# Editing an antibody Fv against a DUF4314 domain-containing protein

The target is a DUF4314 domain-containing protein: MKPISKERLAHLRKQYPAGARVQLLWMDDMQAPPTGTKGTVWGVDDTGSIMVQWDNGSSLNVVYGIDSCKVIDEKSREEA

The starting Fv, numbered sequentially along each chain, is: VH: QVQLVQSGAEVKKPGASVKVSCKASGYTFTDRYIHWVRQAPGQGLEYMGWIKPKDGTTNYAQKFQGRVTMTRDTSISTVYMEVRRLRSDDTAVYYCATSDAPLSVWGQGTLVTVSS VL: DIVMTQSPSSLSASVGDRVTITCRASQNIMLDLHWYQHEPGKAPKLLIYAADVLDGGVTSRFSGSGSGTDFTLTISTLQPEDFATYYCLQFYKNSVTFGGGTKVDIK

All structures and binding effects here are computed predictions, and none comes from an experiment.

## Around target Trp26 and Met30

Trial 1 combines heavy-chain Y33F with light-chain F91W and is predicted to impair binding severely. Beforehand, Tyr33 in CDR-H1 lies against target Asp28, Asp29 and Met30 and hydrogen-bonds to the Met30 backbone, while Phe91 in CDR-L3 contacts target Trp26 and Met30. The variant has no reliable pose. Losing the tyrosine hydroxyl may matter, but the edits cannot be separated, and neither is kept.

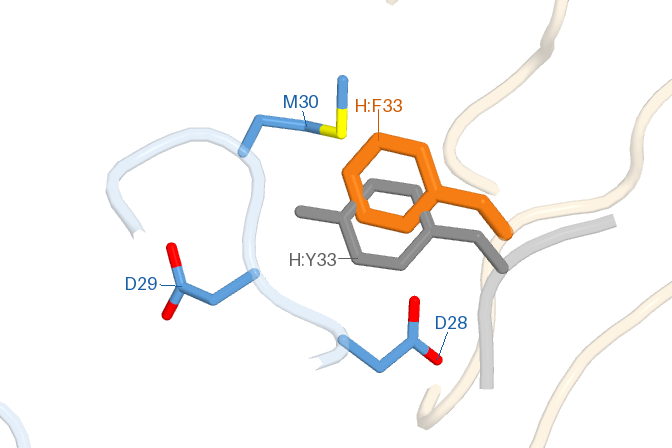
Heavy-chain Y33F beside target Asp28, Asp29 and Met30, with the old side chain gray, the new one orange and target residues blue. In every panel, a dashed line is a polar contact in that particular model; some don't hold up in repeat predictions, and the text doesn't count them.

Trial 2, light-chain D32G/F91W, outperforms the starting design in silico and becomes the best design so far. Glycine in CDR-L1 gives up most of the aspartate's contact with target Thr35. Trp91 stays against target Trp26, though its contact with target Met30 varies between models. Heavy-chain Asp100 loses its backbone hydrogen bond to Trp26, and light-chain Asn94 leaves target Met30. Removing a carboxylate may spare the cost of burying it, or make room for the indole. Since F91W is tolerated here, Y33F is the likelier problem in trial 1.

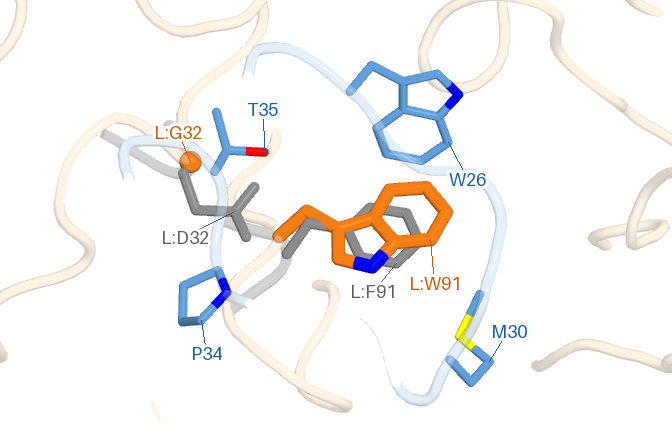
Light-chain D32G/F91W with target Trp26, Met30, Pro34 and Thr35.

In trial 3, heavy-chain D100I/A101G plus light-chain V53T, the modelled interaction gets stronger, and all three edits carry forward. Both CDR-H3 positions only graze target Trp26 before and after, while Thr53 in CDR-L2 touches target Leu25 less than valine does. The gains appear elsewhere: heavy-chain Arg32 forms a salt bridge with target Asp28 and rests on Ile66, and light-chain Tyr49 hydrogen-bonds to target Ser68. The benefit may therefore be indirect, with the loops settling differently.

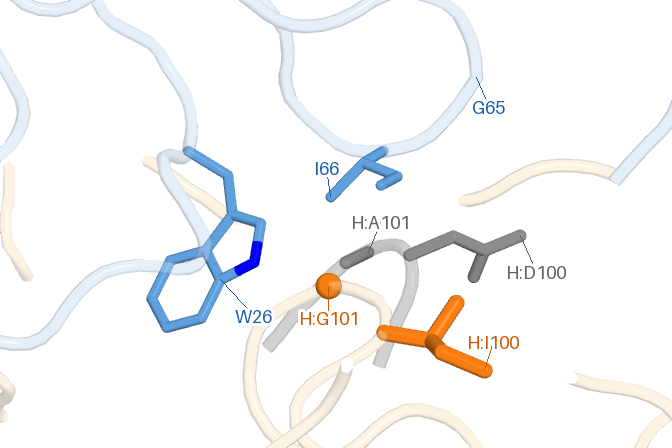
Heavy-chain D100I/A101G near target Trp26, Gly65 and Ile66.

Trial 4 pairs heavy-chain S99T with light-chain G32D/W91R and underperforms in silico, so it is dropped. Ser99 in CDR-H3 hydrogen-bonds to target Asp28 and, through its backbone, to Trp26, whereas threonine only presses against Trp26. Light-chain Asp32 gains a hydrogen bond to target Thr35, and Arg91 gains one to the target Met27 backbone. These apparently do not offset the losses, which include the heavy-chain Arg32 salt bridge.

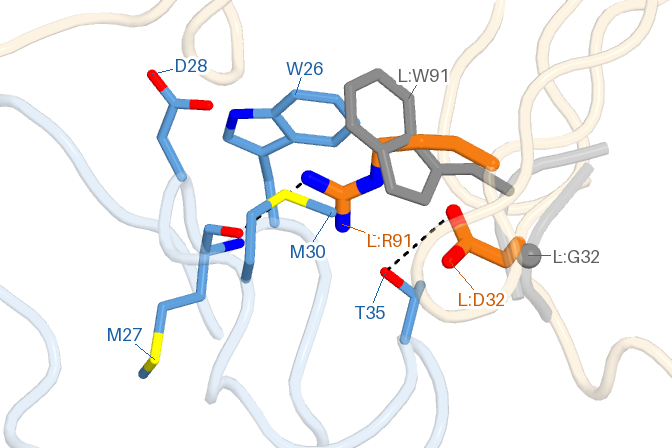
Light-chain G32D/W91R with target Trp26, Met27, Asp28, Met30 and Thr35.

## The target Leu25 strand and Pro34 to Gly36

Trial 5, light-chain L31F/A50F, is predicted to destabilize the complex greatly and is discarded. Leu31 in CDR-L1 fits against target Gln23, Thr35 and Gly36, with a backbone-to-backbone hydrogen bond to Thr35. Ala50 in CDR-L2 meets target Leu25. Two phenyl rings may be too bulky for such a close approach, although there is no dependable pose to confirm it.

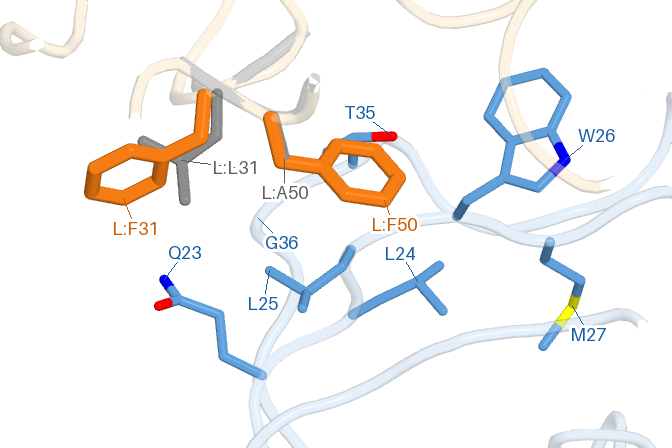
Light-chain L31F/A50F laid onto the earlier design's pose, near target Gln23, Leu25, Thr35 and Gly36.

With heavy-chain P102I and light-chain Y49G/Y92P in trial 6, the modelled interaction gets much weaker. Pro102 in CDR-H3 normally contacts target Trp26, framework Tyr49 covers target Leu25 and Trp26, and Tyr92 in CDR-L3 lies on target Pro34. The variant cannot be placed confidently and is set aside. Removing two aromatic rings plausibly costs packing surface, and the proline changes may reshape both loops.

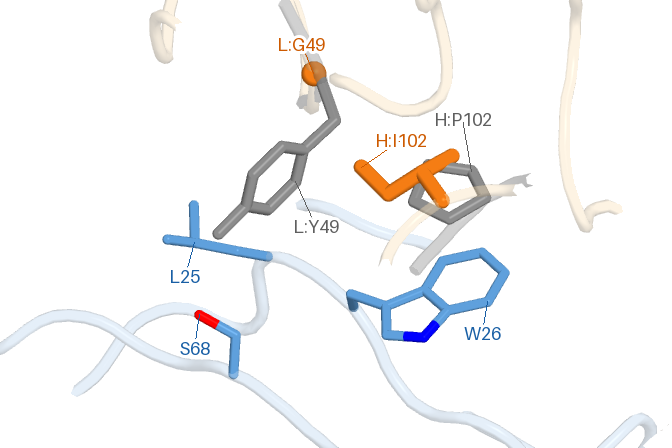
Light-chain Y49G and heavy-chain P102I beside target Leu25, Trp26 and Ser68.

Trial 7, light-chain I29M/M30W/Y49H, underperforms badly in silico and is not kept. In CDR-L1, Ile29 only brushes target Thr35, while light-chain Met30 sits against target Pro34 and Gly36. Tryptophan might crowd that spot, and histidine offers target Leu25 less nonpolar surface than tyrosine. Without a trustworthy pose, both ideas remain guesses.

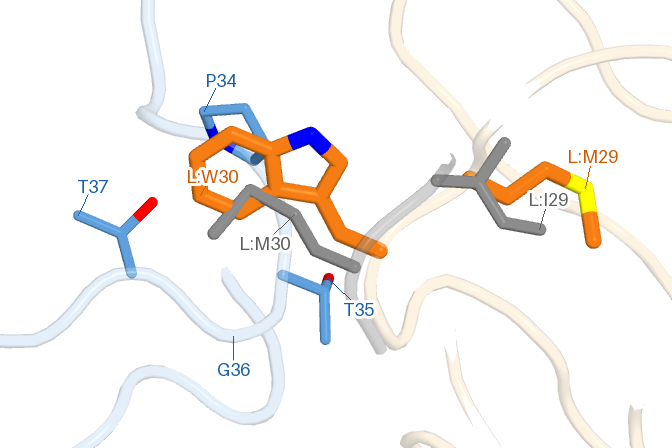
Light-chain I29M/M30W along target Pro34, Thr35, Gly36 and Thr37.

## The CDR3 loops and their neighbors

Trial 8 brings together heavy-chain S99T/P102A and light-chain W91H, which are predicted to impair binding sharply and are dropped. All three new residues touch target Trp26, and Thr99 keeps the hydrogen bond to target Asp28. However, its backbone bond to Trp26 goes, light-chain Tyr49 leaves target Trp26 and Ser68, and heavy-chain Tyr33 stops packing against target Met30. Smaller side chains may enclose Trp26 less well, despite new heavy-chain contacts with target Asp28 and Ile66.

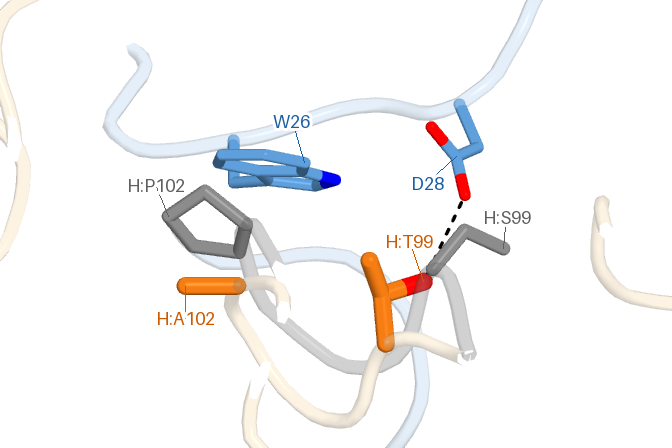
Heavy-chain S99T/P102A at target Trp26 and Asp28, with the old binder laid onto the new pose.

In trial 9, heavy-chain I100N with light-chain G32D/W91F, the modelled interaction gets weaker, leaving the best design so far unchanged. Asn100 makes no consistent contact. The restored Asp32 hydrogen-bonds to target Thr35, and Phe91 still reaches target Trp26 and Met30, but heavy-chain Arg32 loses target Asp28 and Ile66. As in trial 4, a local gain seems outweighed by losses elsewhere.

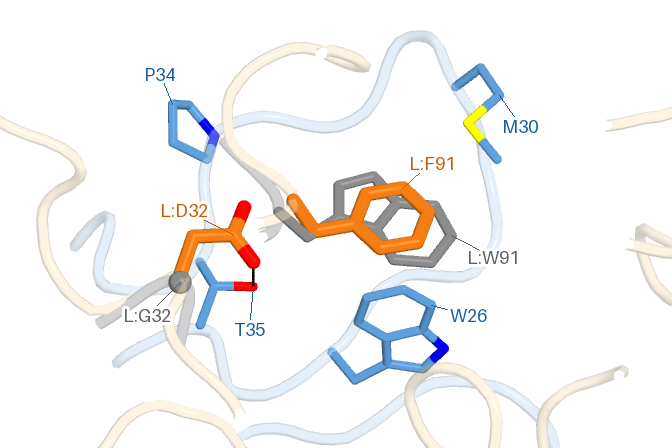
Light-chain G32D/W91F with target Trp26, Met30, Pro34 and Thr35.

Trial 10, heavy-chain D31Y/P102R plus light-chain Y92W, is predicted to destabilize the complex severely and is rejected. Tyr31 in CDR-H1 loses the aspartate's faint contact with target Asp28, and Trp92 stays on target Pro34. Arg102 keeps target Trp26 and hydrogen-bonds to Ser68, but light-chain Tyr49 loses its own Ser68 bond, and heavy-chain Ser99 loses its backbone bond to Trp26. Proline's rigidity may help hold CDR-H3 in position.

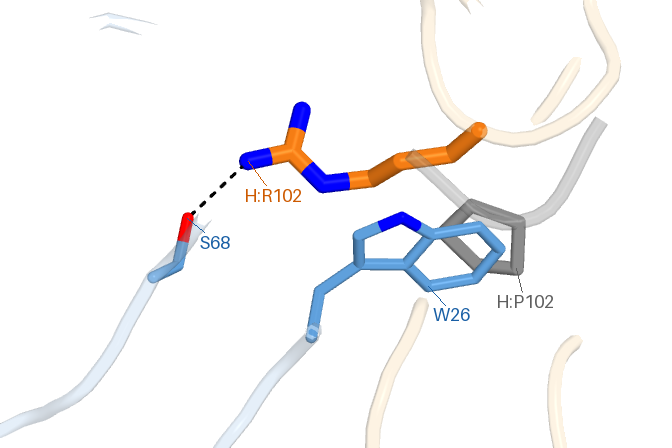
Heavy-chain P102R beside target Trp26 and Ser68.

Trial 11, light-chain D52E/W91L, leaves predicted binding about the same and is not adopted. The longer Glu52 in CDR-L2 turns a marginal contact with target Lys70 into a salt bridge. Leu91 trades target Trp26 and Met30 for Asp28, and heavy-chain Arg32 switches its salt bridge to target Asp67. Gains and losses may cancel, so leucine alone is not shown to be harmless.

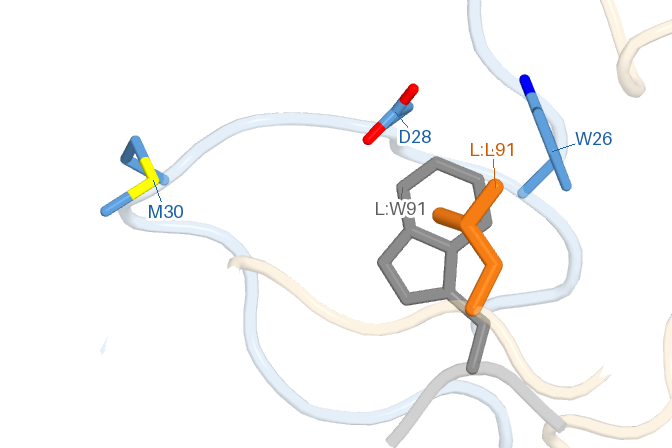
Light-chain W91L among target Trp26, Asp28 and Met30.

Heavy-chain G101N with light-chain Y49F, trial 12, underperforms in silico and is left behind. Asn101 merely skims target Trp26 and Ser68. Phe49 retains target Leu25 but loses Trp26 and lacks the hydroxyl for bonding to Ser68. Heavy-chain Arg32 shifts to the backbone of target Gly65 and Ile66, and both it and Ser99 release target Asp28. A new backbone bond from heavy-chain Tyr33 to Asp28 apparently does not compensate.

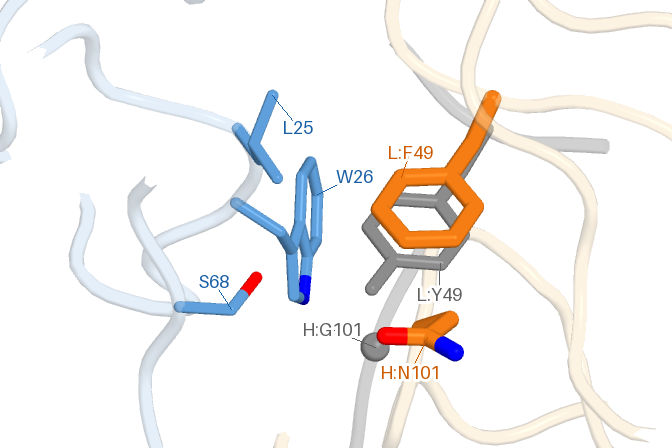
Light-chain Y49F and heavy-chain G101N near target Leu25, Trp26 and Ser68.

## The heavy-chain loops and target Asp28

Trial 13, heavy-chain Y27F/T57D, is predicted to improve binding and becomes the best design so far. Neither position, in CDR-H1 and CDR-H2 respectively, has a persistent target contact before or after. The contacts do not explain this gain.

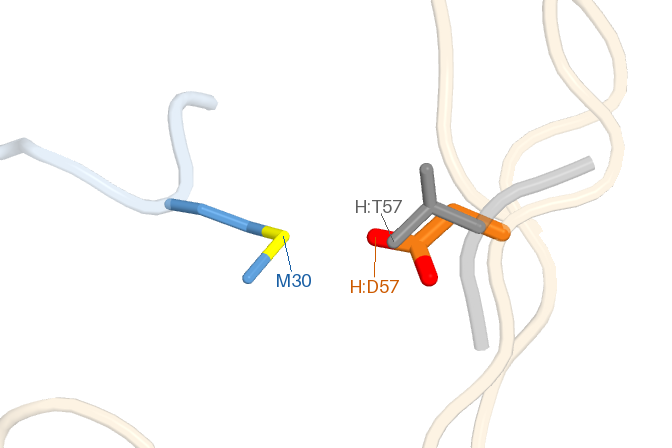
Heavy-chain T57D shown with target Met30.

In trial 14, heavy-chain S99R with light-chain G32E/Y49Q, the modelled interaction gets far weaker, and the edits are discarded. No reliable pose emerges. Arginine might seem a good partner for target Asp28, but it may not fit where the small Ser99 already bonds to that residue. Glu32 also puts charge back near target Thr35, and Gln49 removes the ring covering target Leu25 and Trp26.

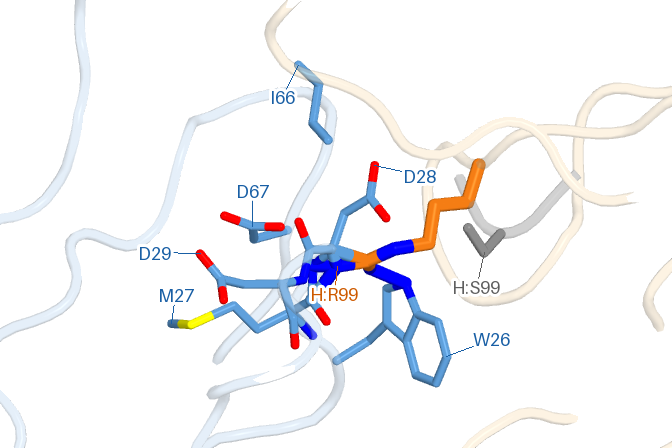
Heavy-chain S99R near target Trp26, Asp28, Asp29, Ile66 and Asp67.

Trial 15, heavy-chain R32Y/Y33I, underperforms by a wide margin in silico and is not retained. Tyr32 still rests on target Ile66 but cannot form the Asp28 salt bridge. Ile33 still touches target Met30 but loses the hydrogen bond to its backbone and the contact with Asp28. Although heavy-chain Gly101 gains a backbone bond to target Trp26, the result suggests that this acidic target loop needs polar partners as well as packing.

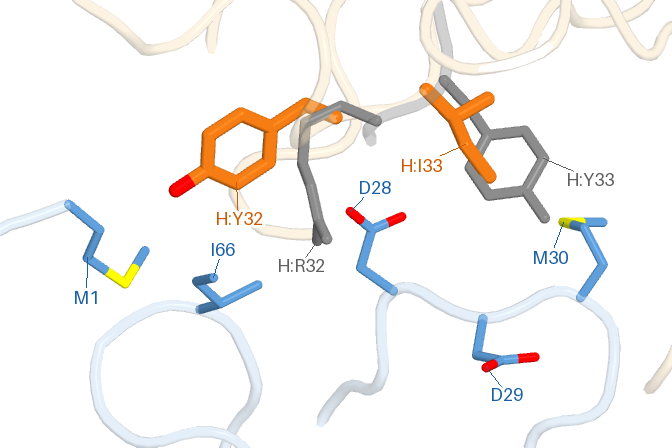
Heavy-chain R32Y/Y33I with target Asp28, Asp29, Met30 and Ile66.

## The whole interface

The overall best design comes from trial 13 and carries heavy-chain Y27F/T57D/D100I/A101G and light-chain D32G/V53T/F91W. It far outperforms the start in silico, with a confidently predicted interface.

Its sequence is: VH: QVQLVQSGAEVKKPGASVKVSCKASGFTFTDRYIHWVRQAPGQGLEYMGWIKPKDGDTNYAQKFQGRVTMTRDTSISTVYMEVRRLRSDDTAVYYCATSIGPLSVWGQGTLVTVSS VL: DIVMTQSPSSLSASVGDRVTITCRASQNIMLGLHWYQHEPGKAPKLLIYAADTLDGGVTSRFSGSGSGTDFTLTISTLQPEDFATYYCLQWYKNSVTFGGGTKVDIK

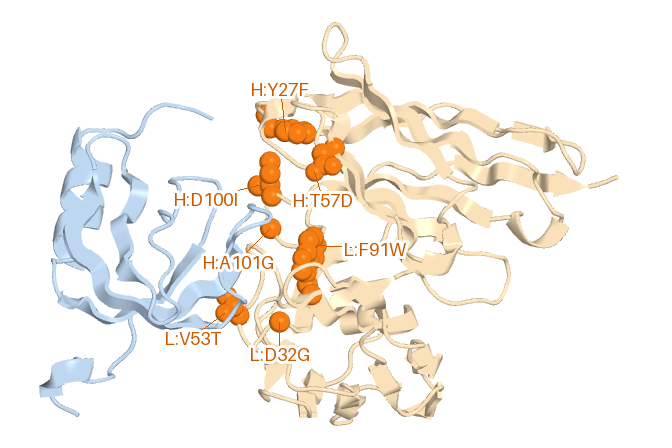
The final complex, with the target pale blue, the binder pale orange and side chains that differ from the start as orange spheres.

The predictions favor surrounding target Trp26 with rings: heavy-chain Pro102, light-chain Trp91 and light-chain Tyr49, which also covers target Leu25. The Tyr49 bond to target Ser68 is absent from the final model, so it looks less important than the packing. At target Asp28, they favor a positive charge from heavy-chain Arg32 and a small hydrogen-bond donor in Ser99, with heavy-chain Tyr33 and Trp50 holding target Met30. Light-chain Met30, Leu31, Tyr92 and Lys93 supply packing along target Pro34 to Gly36.

The models disfavor acidic residues at light-chain 32, added bulk at light-chain 30, 31 and 50 or heavy-chain 99, and replacing heavy-chain Tyr33, heavy-chain Pro102 or light-chain Tyr49. Because every trial combines edits, each of these preferences is an inference.